# Antibody variants against a sulfur carrier subunit

The target was the molybdopterin synthase sulfur carrier subunit from Saccharospirillaceae.

Target sequence: MSTYTVKFFARLREQTGTGSLEVPLEDAATLSALKAYLLAQYPQWQGALSGQLLTAVNQTMVSGDQTLKAGDEVAWFPPVTGG

Starting antibody Fv, with heavy chain (HC) and light chain (LC) each numbered sequentially: VH: EVQLVESGGGLVQPGGSLRLSCAASGFTFSSSLMNWVRQAPGKGLEWVGEIRNKKGSYTTHYAESVKGRFTISRDDSKNSLYLQMNSLKTEDTAVYYCARESFEHTGYDTHYTGFDPWGQGTTVTVSS VL: DIVMTQTPLSLSVTPGQPASISCKSSQSFPDIIARTIINWVLQKPGQSPQRLIYELSNRLSGVPDRFSGSGSGTDFTLKISRVEAEDVGVYYCMQEWNGYTFGQGTKLEIK

The two are predicted to dock like this:
Amino acid sequence: MSTYTVKFFARLREQTGTGSLEVPLEDAATLSALKAYLLAQYPQWQGALSGQLLTAVNQTMVSGDQTLKAGDEVAWFPPVTGG
Amino acid sequence: EVQLVESGGGLVQPGGSLRLSCAASGFTFSSSLMNWVRQAPGKGLEWVGEIRNKKGSYTTHYAESVKGRFTISRDDSKNSLYLQMNSLKTEDTAVYYCARESFEHTGYDTHYTGFDPWGQGTTVTVSS
Amino acid sequence: DIVMTQTPLSLSVTPGQPASISCKSSQSFPDIIARTIINWVLQKPGQSPQRLIYELSNRLSGVPDRFSGSGSGTDFTLKISRVEAEDVGVYYCMQEWNGYTFGQGTKLEIK
């Protein structure tokens, strides 16, 4: 089964109880599909994943939607605070 | 007070099995993300593995050196963390610590701050 | 696995003098990732490990301001501007990108 990895940092790690997980590519092949997929699988993560997240794919910061490939690493960070 | 106490260490022969326990008190164990870390005699720290909480579906991850041989589990009703060690090798000889992932909150920011607390450790000796 | 390599492995310092501990990762990290995943841990003689620095450069509450962390790419550093007797112990860097990996440790002693 082809999978990619999602990593959660800072408050996202605490709020999801998860540092990383593998997602089947066939279940979510884009960043937008990934967020929807995870909220369907883990409704308890609604608060963690609501709103805009800083996203890196393969250690490169990205904006907007992206197609994902097997072996990719998606990292999510909370937005920078107004501080 | 926040406390972790390991137990179950002892002397075991290569190829044997041993089960370690970690009793938690002073915090909401069921919400915690828990880890095992070991330290061989006179050596540095080596992460063994983690177990997530209910929000993280209780999934586990392991260091390559123990994958397939060690199993982490938890019983939230007993505030207890466990490490089942099978097919033990002499290089598994170490003090085994349980440790809680720690987070600090400043305003509405949350920062992961490593492991706190650590238990006092329990010694496993694998020797023929 | 990501390997963290510390130098020196042992350091003997006269009280009041600075100390510097290097930690090198086997892979490079962009700054935003490095600022999230690099921690330092101290193990004082006869004690369990304790937190020291999180998110590359942030001191935990109660950690004196003579401790500072920095770095980028593969190279990370813990500095103690003026070593005191209470600083003795073994210092570990730690990464949390893929599992957790500690450096080998740097033993700090007072001359």

All structures and binding changes described here were computed predictions, not lab measurements.

## CDR-H2 and its neighboring loops

The first mutant introduced K to A at position 55 of the HC, and the result was no real shift in predicted binding. In CDR-H2, K55 had hydrogen bonded through its backbone to target Q44 and W45, whereas alanine rested against target T16. The long, charged side chain appeared dispensable, but the starting design stayed in place.

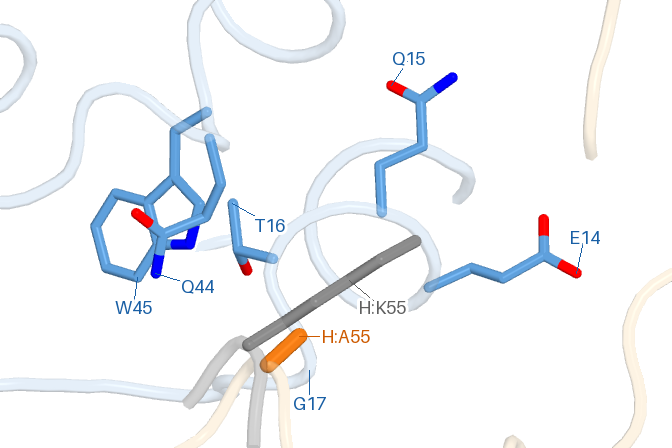
HC K to A at position 55 near target T16, Q44 and W45, with the old side chain gray, the new one orange and target residues blue. Throughout, dashed lines are the polar contacts of just the one model drawn; the discussion ignores those that don't recur across predictions.

When W to V at position 97 and Y to W at position 100 were made in the LC, predicted recognition deteriorated sharply. In CDR-L3, W97 had lain against target K7, F9, Q59, E73 and A75, while Y100 hydrogen bonded to target R13. The mutant could not be placed reliably on the target, and neither replacement could be blamed alone.

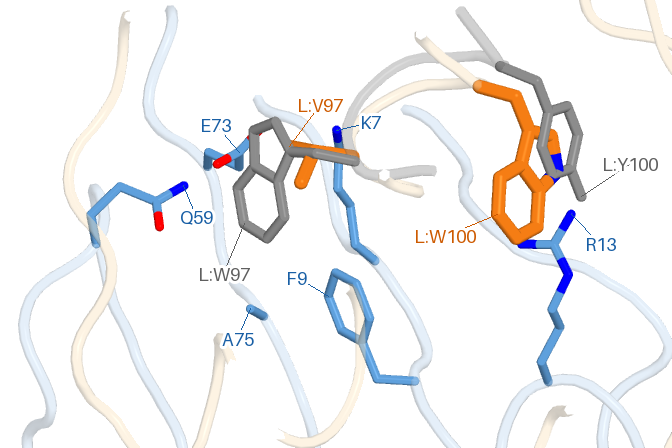
LC W to V at position 97 and Y to W at position 100, with target K7, F9 and R13.

Compared with the best design so far, HC L to W at position 33 plus Y to D at position 108 came out negative for computed binding. L33 in CDR-H1 had touched target G17, and Y108 in CDR-H3 had only grazed target T81. Either added bulk or added charge might have hurt, but the modelled complex was too uncertain to tell.

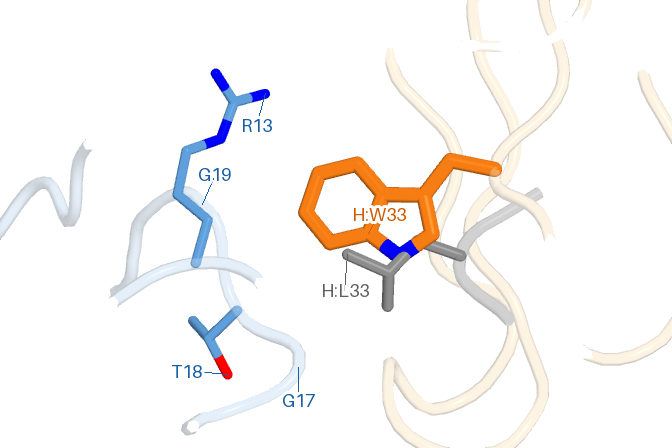
HC L to W at position 33, with target R13, G17 and T18.

Introducing HC H to Y at position 105 with LC W to Q at position 97 brought a steep decline in predicted binding. H105 in CDR-H3 had hydrogen bonded to target E14, and LC W97 had supplied a broad ring that glutamine lacks. No dependable binding arrangement emerged, and the two effects could not be separated.

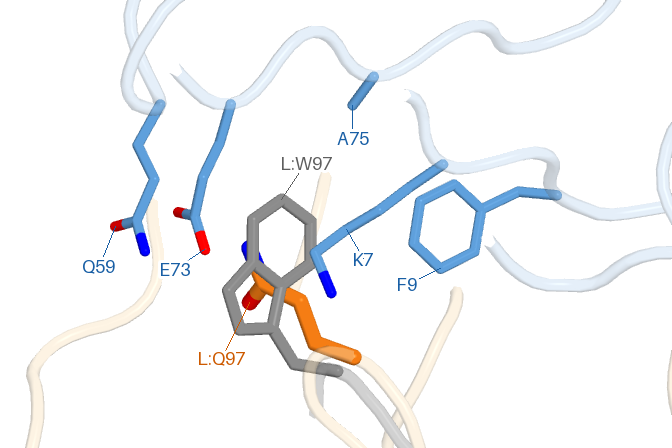
LC W to Q at position 97, overlaid on the earlier design's pose, with target K7, F9 and E73.

With P to Q at position 30 of the LC, predicted recognition continued essentially unaltered. This CDR-L1 proline had leaned on target Q59. Glutamine kept that contact and added hydrogen bonds to Q59, as did the backbone of LC S28, while LC W97 lost touch with it. The gains and the loss may have offset each other, and the replacement was not kept.

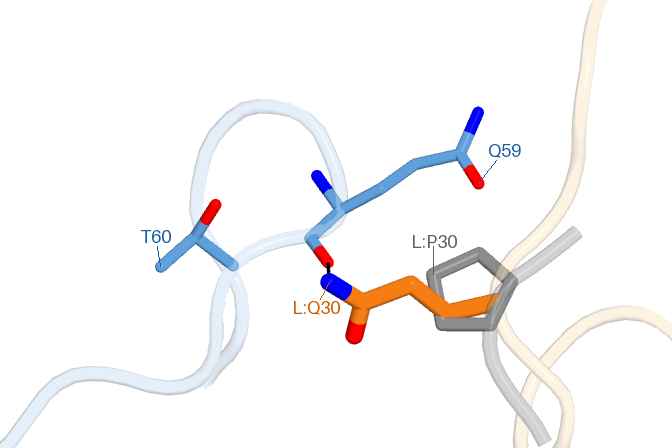
LC P to Q at position 30, with target Q59 and T60.

Against the best design so far, G to R at position 56 of the HC was strongly negative for computed binding. This CDR-H2 glycine had formed a backbone-to-backbone hydrogen bond with target T16. Glycine allows close approaches and unusual backbone angles, so arginine plausibly crowded or distorted the loop, although the mutant gave no trustworthy structure to confirm it.

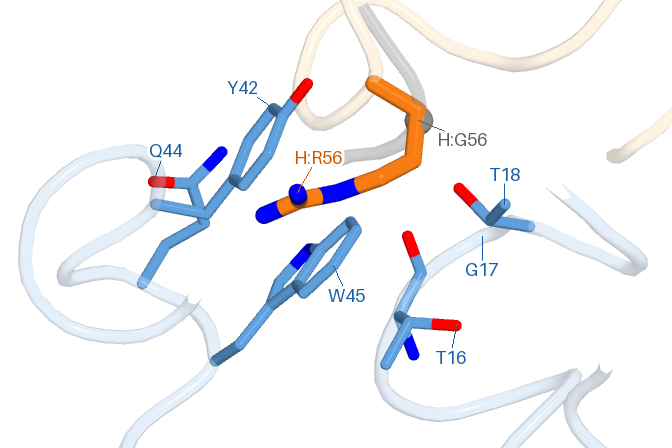
HC G to R at position 56, overlaid on the earlier design's pose, with target T16, Y42 and W45.

Introducing K to Y at position 55 of the HC left predicted binding about where it was. Tyrosine made the same backbone hydrogen bonds to target Q44 and W45 as lysine, again suggesting that the side chain mattered little. Lysine was retained.

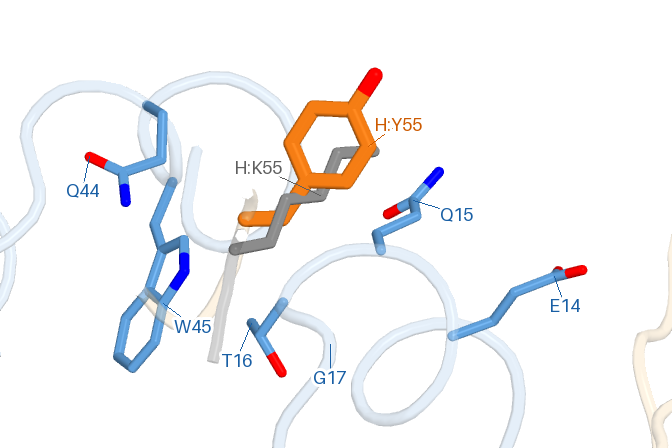
HC K to Y at position 55, with target T16, Q44 and W45.

## CDR-H3 at target R11

When HC K to Y at position 55 was paired with T to Q at position 110, modelled recognition deteriorated. T110 in CDR-H3 had sat against target R11, and the mutant's own contacts could not be established. Since the tyrosine had been neutral alone, the glutamine was the likelier cause.

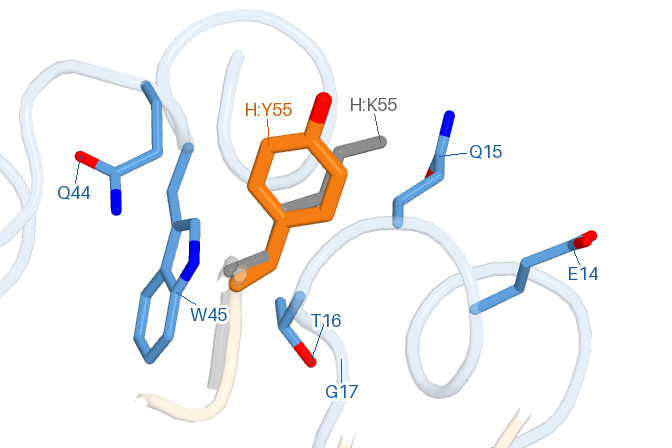
HC K to Y at position 55 in the paired mutant, with target T16, Q44 and W45.

On its own, HC T to W at position 110 compared unfavorably with the best design so far in computed binding. Where the tryptophan settled was uncertain. Both glutamine and tryptophan are larger than threonine, so the space beside target R11 may have suited a compact residue.

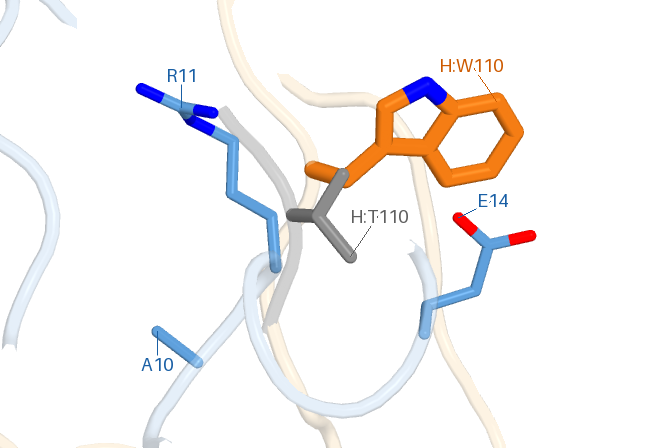
HC T to W at position 110, with target A10, R11 and E14.

## The light chain loops

Introducing Y to F at position 100 of the LC gave a large improvement in predicted binding, and this mutant became the best design so far. Tyrosine had hydrogen bonded to target R13, while phenylalanine, lacking the hydroxyl, only brushed it. R13 also switched its salt bridge from LC E96 to HC E50. Removing the hydroxyl may have freed the arginine to settle more comfortably among the HC's acidic residues.

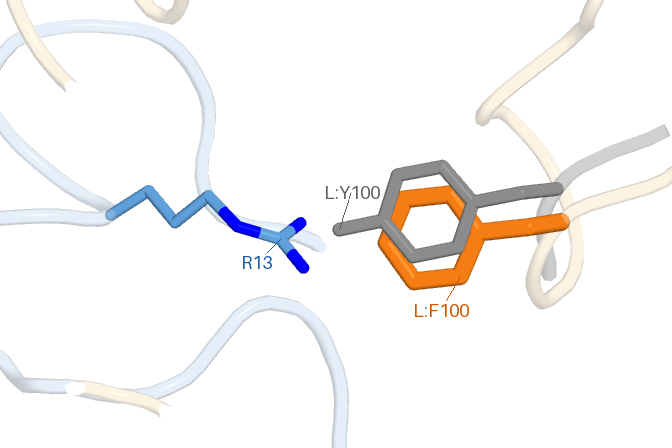
LC Y to F at position 100, with target R13.

When I to Y at position 33 of the LC was added to that design, predicted recognition weakened. The CDR-L1 isoleucine had contacted target Q59 and F77, and tyrosine reached A56 and A75 as well. LC I32 gained contact with F77 and LC E96 regained its bridge to R13, but LC W97 lost Q59. The larger ring perhaps disturbed its neighbors' fit despite covering more of the target.

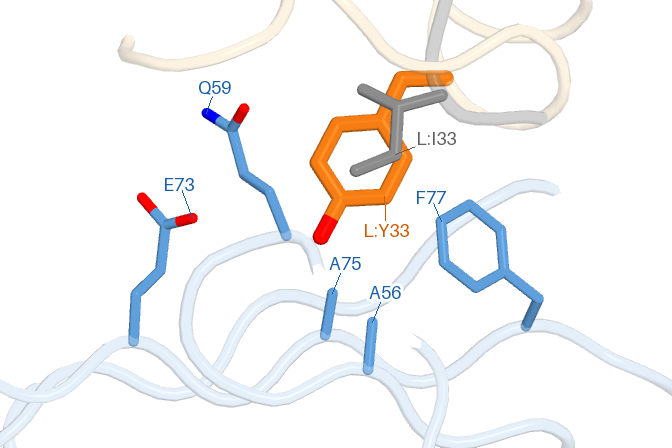
LC I to Y at position 33, with target A56, Q59, A75 and F77.

Set against the best design so far, LC W to S at position 97 was heavily negative for computed binding. Serine hydrogen bonded to target K7 but gave up tryptophan's packing across K7, F9, Q59, E73 and A75, along with a hydrogen bond to E73. A restored bridge from LC E96 to target R13 did not compensate. This replacement isolated position 97 and suggested that the broad ring was important, consistent with the valine and glutamine mutants.

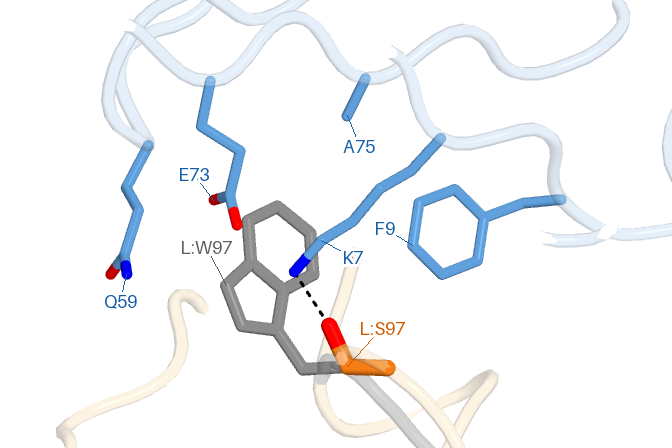
LC W to S at position 97, with target K7, F9, Q59, E73 and A75.

Introducing I to A at position 32 of the LC produced a decline in predicted binding. In CDR-L1, isoleucine had nestled against target M61, whereas alanine made no lasting contact. A methyl group was probably too short to reach the hydrophobic methionine.

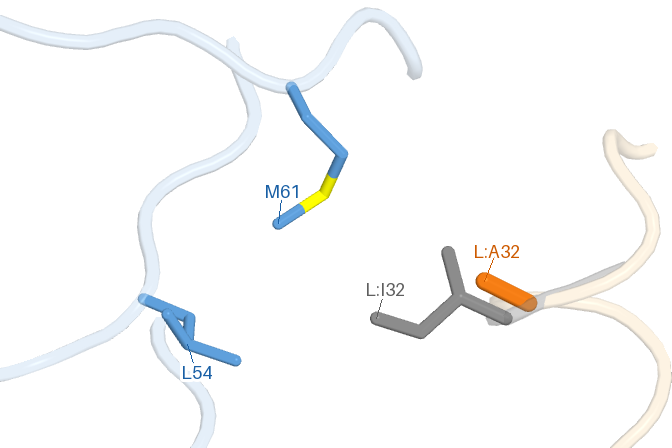
LC I to A at position 32, with target L54 and M61.

## Around target F9 and the adjoining helix

When HC K to A at position 55 and LC E to H at position 96 were made together, predicted recognition improved, and both were carried forward. HC A55 kept the backbone bonds to target Q44 and W45 and added contact with T16. In CDR-L3, H96 lay against target F9, which glutamate had scarcely reached, while HC E50 lost its bridge to target R13.

A histidine ring plausibly suited the aromatic F9 better than a carboxylate did. Alanine's earlier neutral result also pointed toward histidine, but H96 was never tested alone, so the gain belonged to the pair.

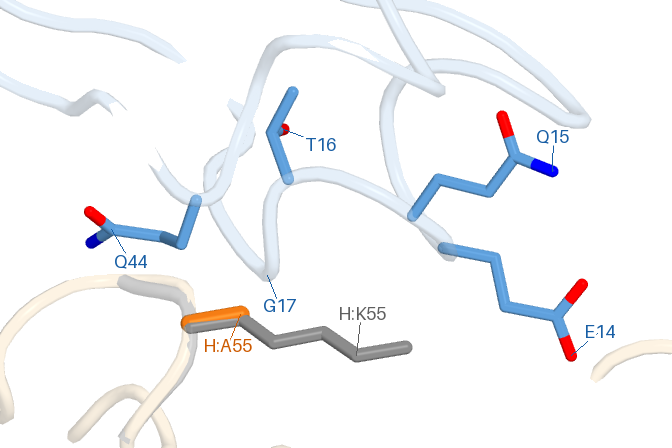
HC K to A at position 55, with target Q15, T16 and Q44.

Relative to this new best design, HC F to Y at position 103 was negative for computed binding. Both rings, in CDR-H3, rested on target R13 and E14, so the contacts did not explain the loss.

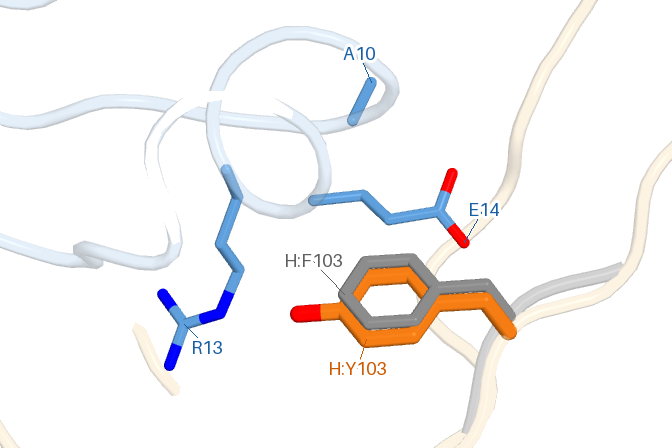
HC F to Y at position 103, with target A10, R13 and E14.

Introducing R to G at position 52 of the HC brought an improvement in predicted binding, and the replacement was kept. The CDR-H2 arginine had covered target G17 and T18 and hydrogen bonded to the backbone of S20, while glycine hardly touched G17.

Around it, HC N53 gained a backbone-to-backbone hydrogen bond with target G17, HC L33 reached T18, and HC E50 recovered its bridge to R13. HC A55 and T110 lost contact with target T16 and E14, respectively. Removing the long side chain may have let the neighboring residues sit closer to the target.

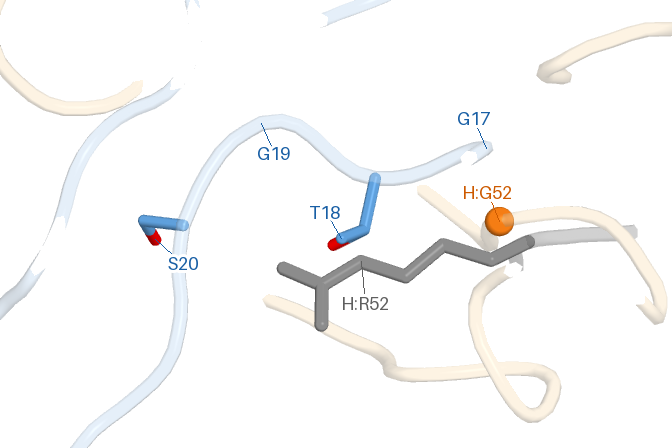
HC R to G at position 52, with target G17, T18 and S20.

When A to K at position 55 restored the HC's original residue, predicted recognition stayed much the same. Lysine preserved the backbone bonds to target Q44 and W45, touched Q15 and Q44, and hydrogen bonded to the Q15 backbone. These additions apparently counted for little, and alanine remained.

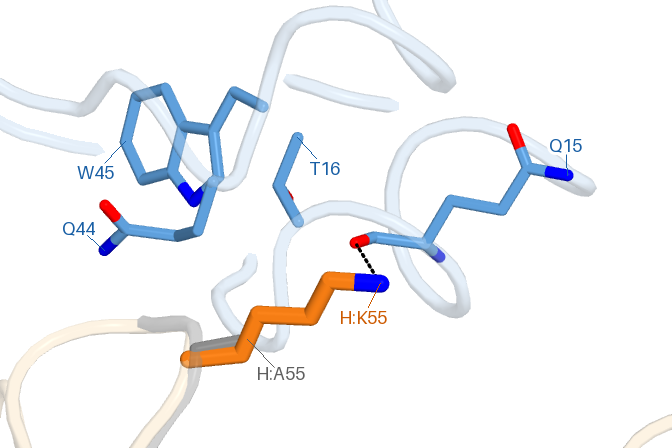
HC A to K at position 55, with target Q15, Q44 and W45.

## The whole interface

The best design overall was predicted to bind far better than the start. It carried HC R to G at position 52 and K to A at position 55, with LC E to H at position 96 and Y to F at position 100.

Final sequence: VH: EVQLVESGGGLVQPGGSLRLSCAASGFTFSSSLMNWVRQAPGKGLEWVGEIGNKAGSYTTHYAESVKGRFTISRDDSKNSLYLQMNSLKTEDTAVYYCARESFEHTGYDTHYTGFDPWGQGTTVTVSS VL: DIVMTQTPLSLSVTPGQPASISCKSSQSFPDIIARTIINWVLQKPGQSPQRLIYELSNRLSGVPDRFSGSGSGTDFTLKISRVEAEDVGVYYCMQHWNGFTFGQGTKLEIK

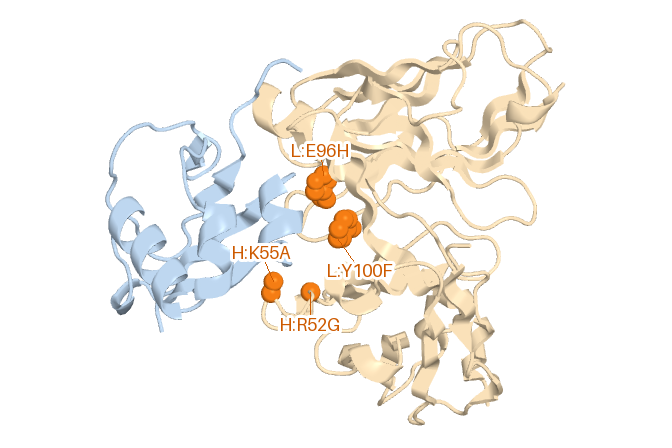
The whole final complex, with the target pale blue, the binder pale orange and side chains that differ from the start as orange spheres.

On the LC side, the predictions favored aromatic and hydrophobic cover over the surface around target F9. That meant tryptophan at LC 97 above all, with isoleucine at LC 32 against target M61 and at LC 33 against Q59. Histidine at LC 96 also appeared to suit F9, although its evidence came from a paired replacement.

Around target R13, they favored phenylalanine over tyrosine at both LC 100 and HC 103. In the final model, HC E50 and E101 formed salt bridges to that arginine and HC H105 hydrogen bonded to target E14, though none of these was tested alone. Along target T16 to T18, the preference was for close backbone contact, with glycine at HC 52 and 56, while HC 55 accepted lysine, alanine or tyrosine.

The predictions argued against shrinking LC W97 or I32, and against adding bulk at HC 56, HC 110 or LC 33. Extra contacts alone were a poor guide: in these models, the target often did better with a binder that kept its main packing residues and left room for the surrounding loops to fit.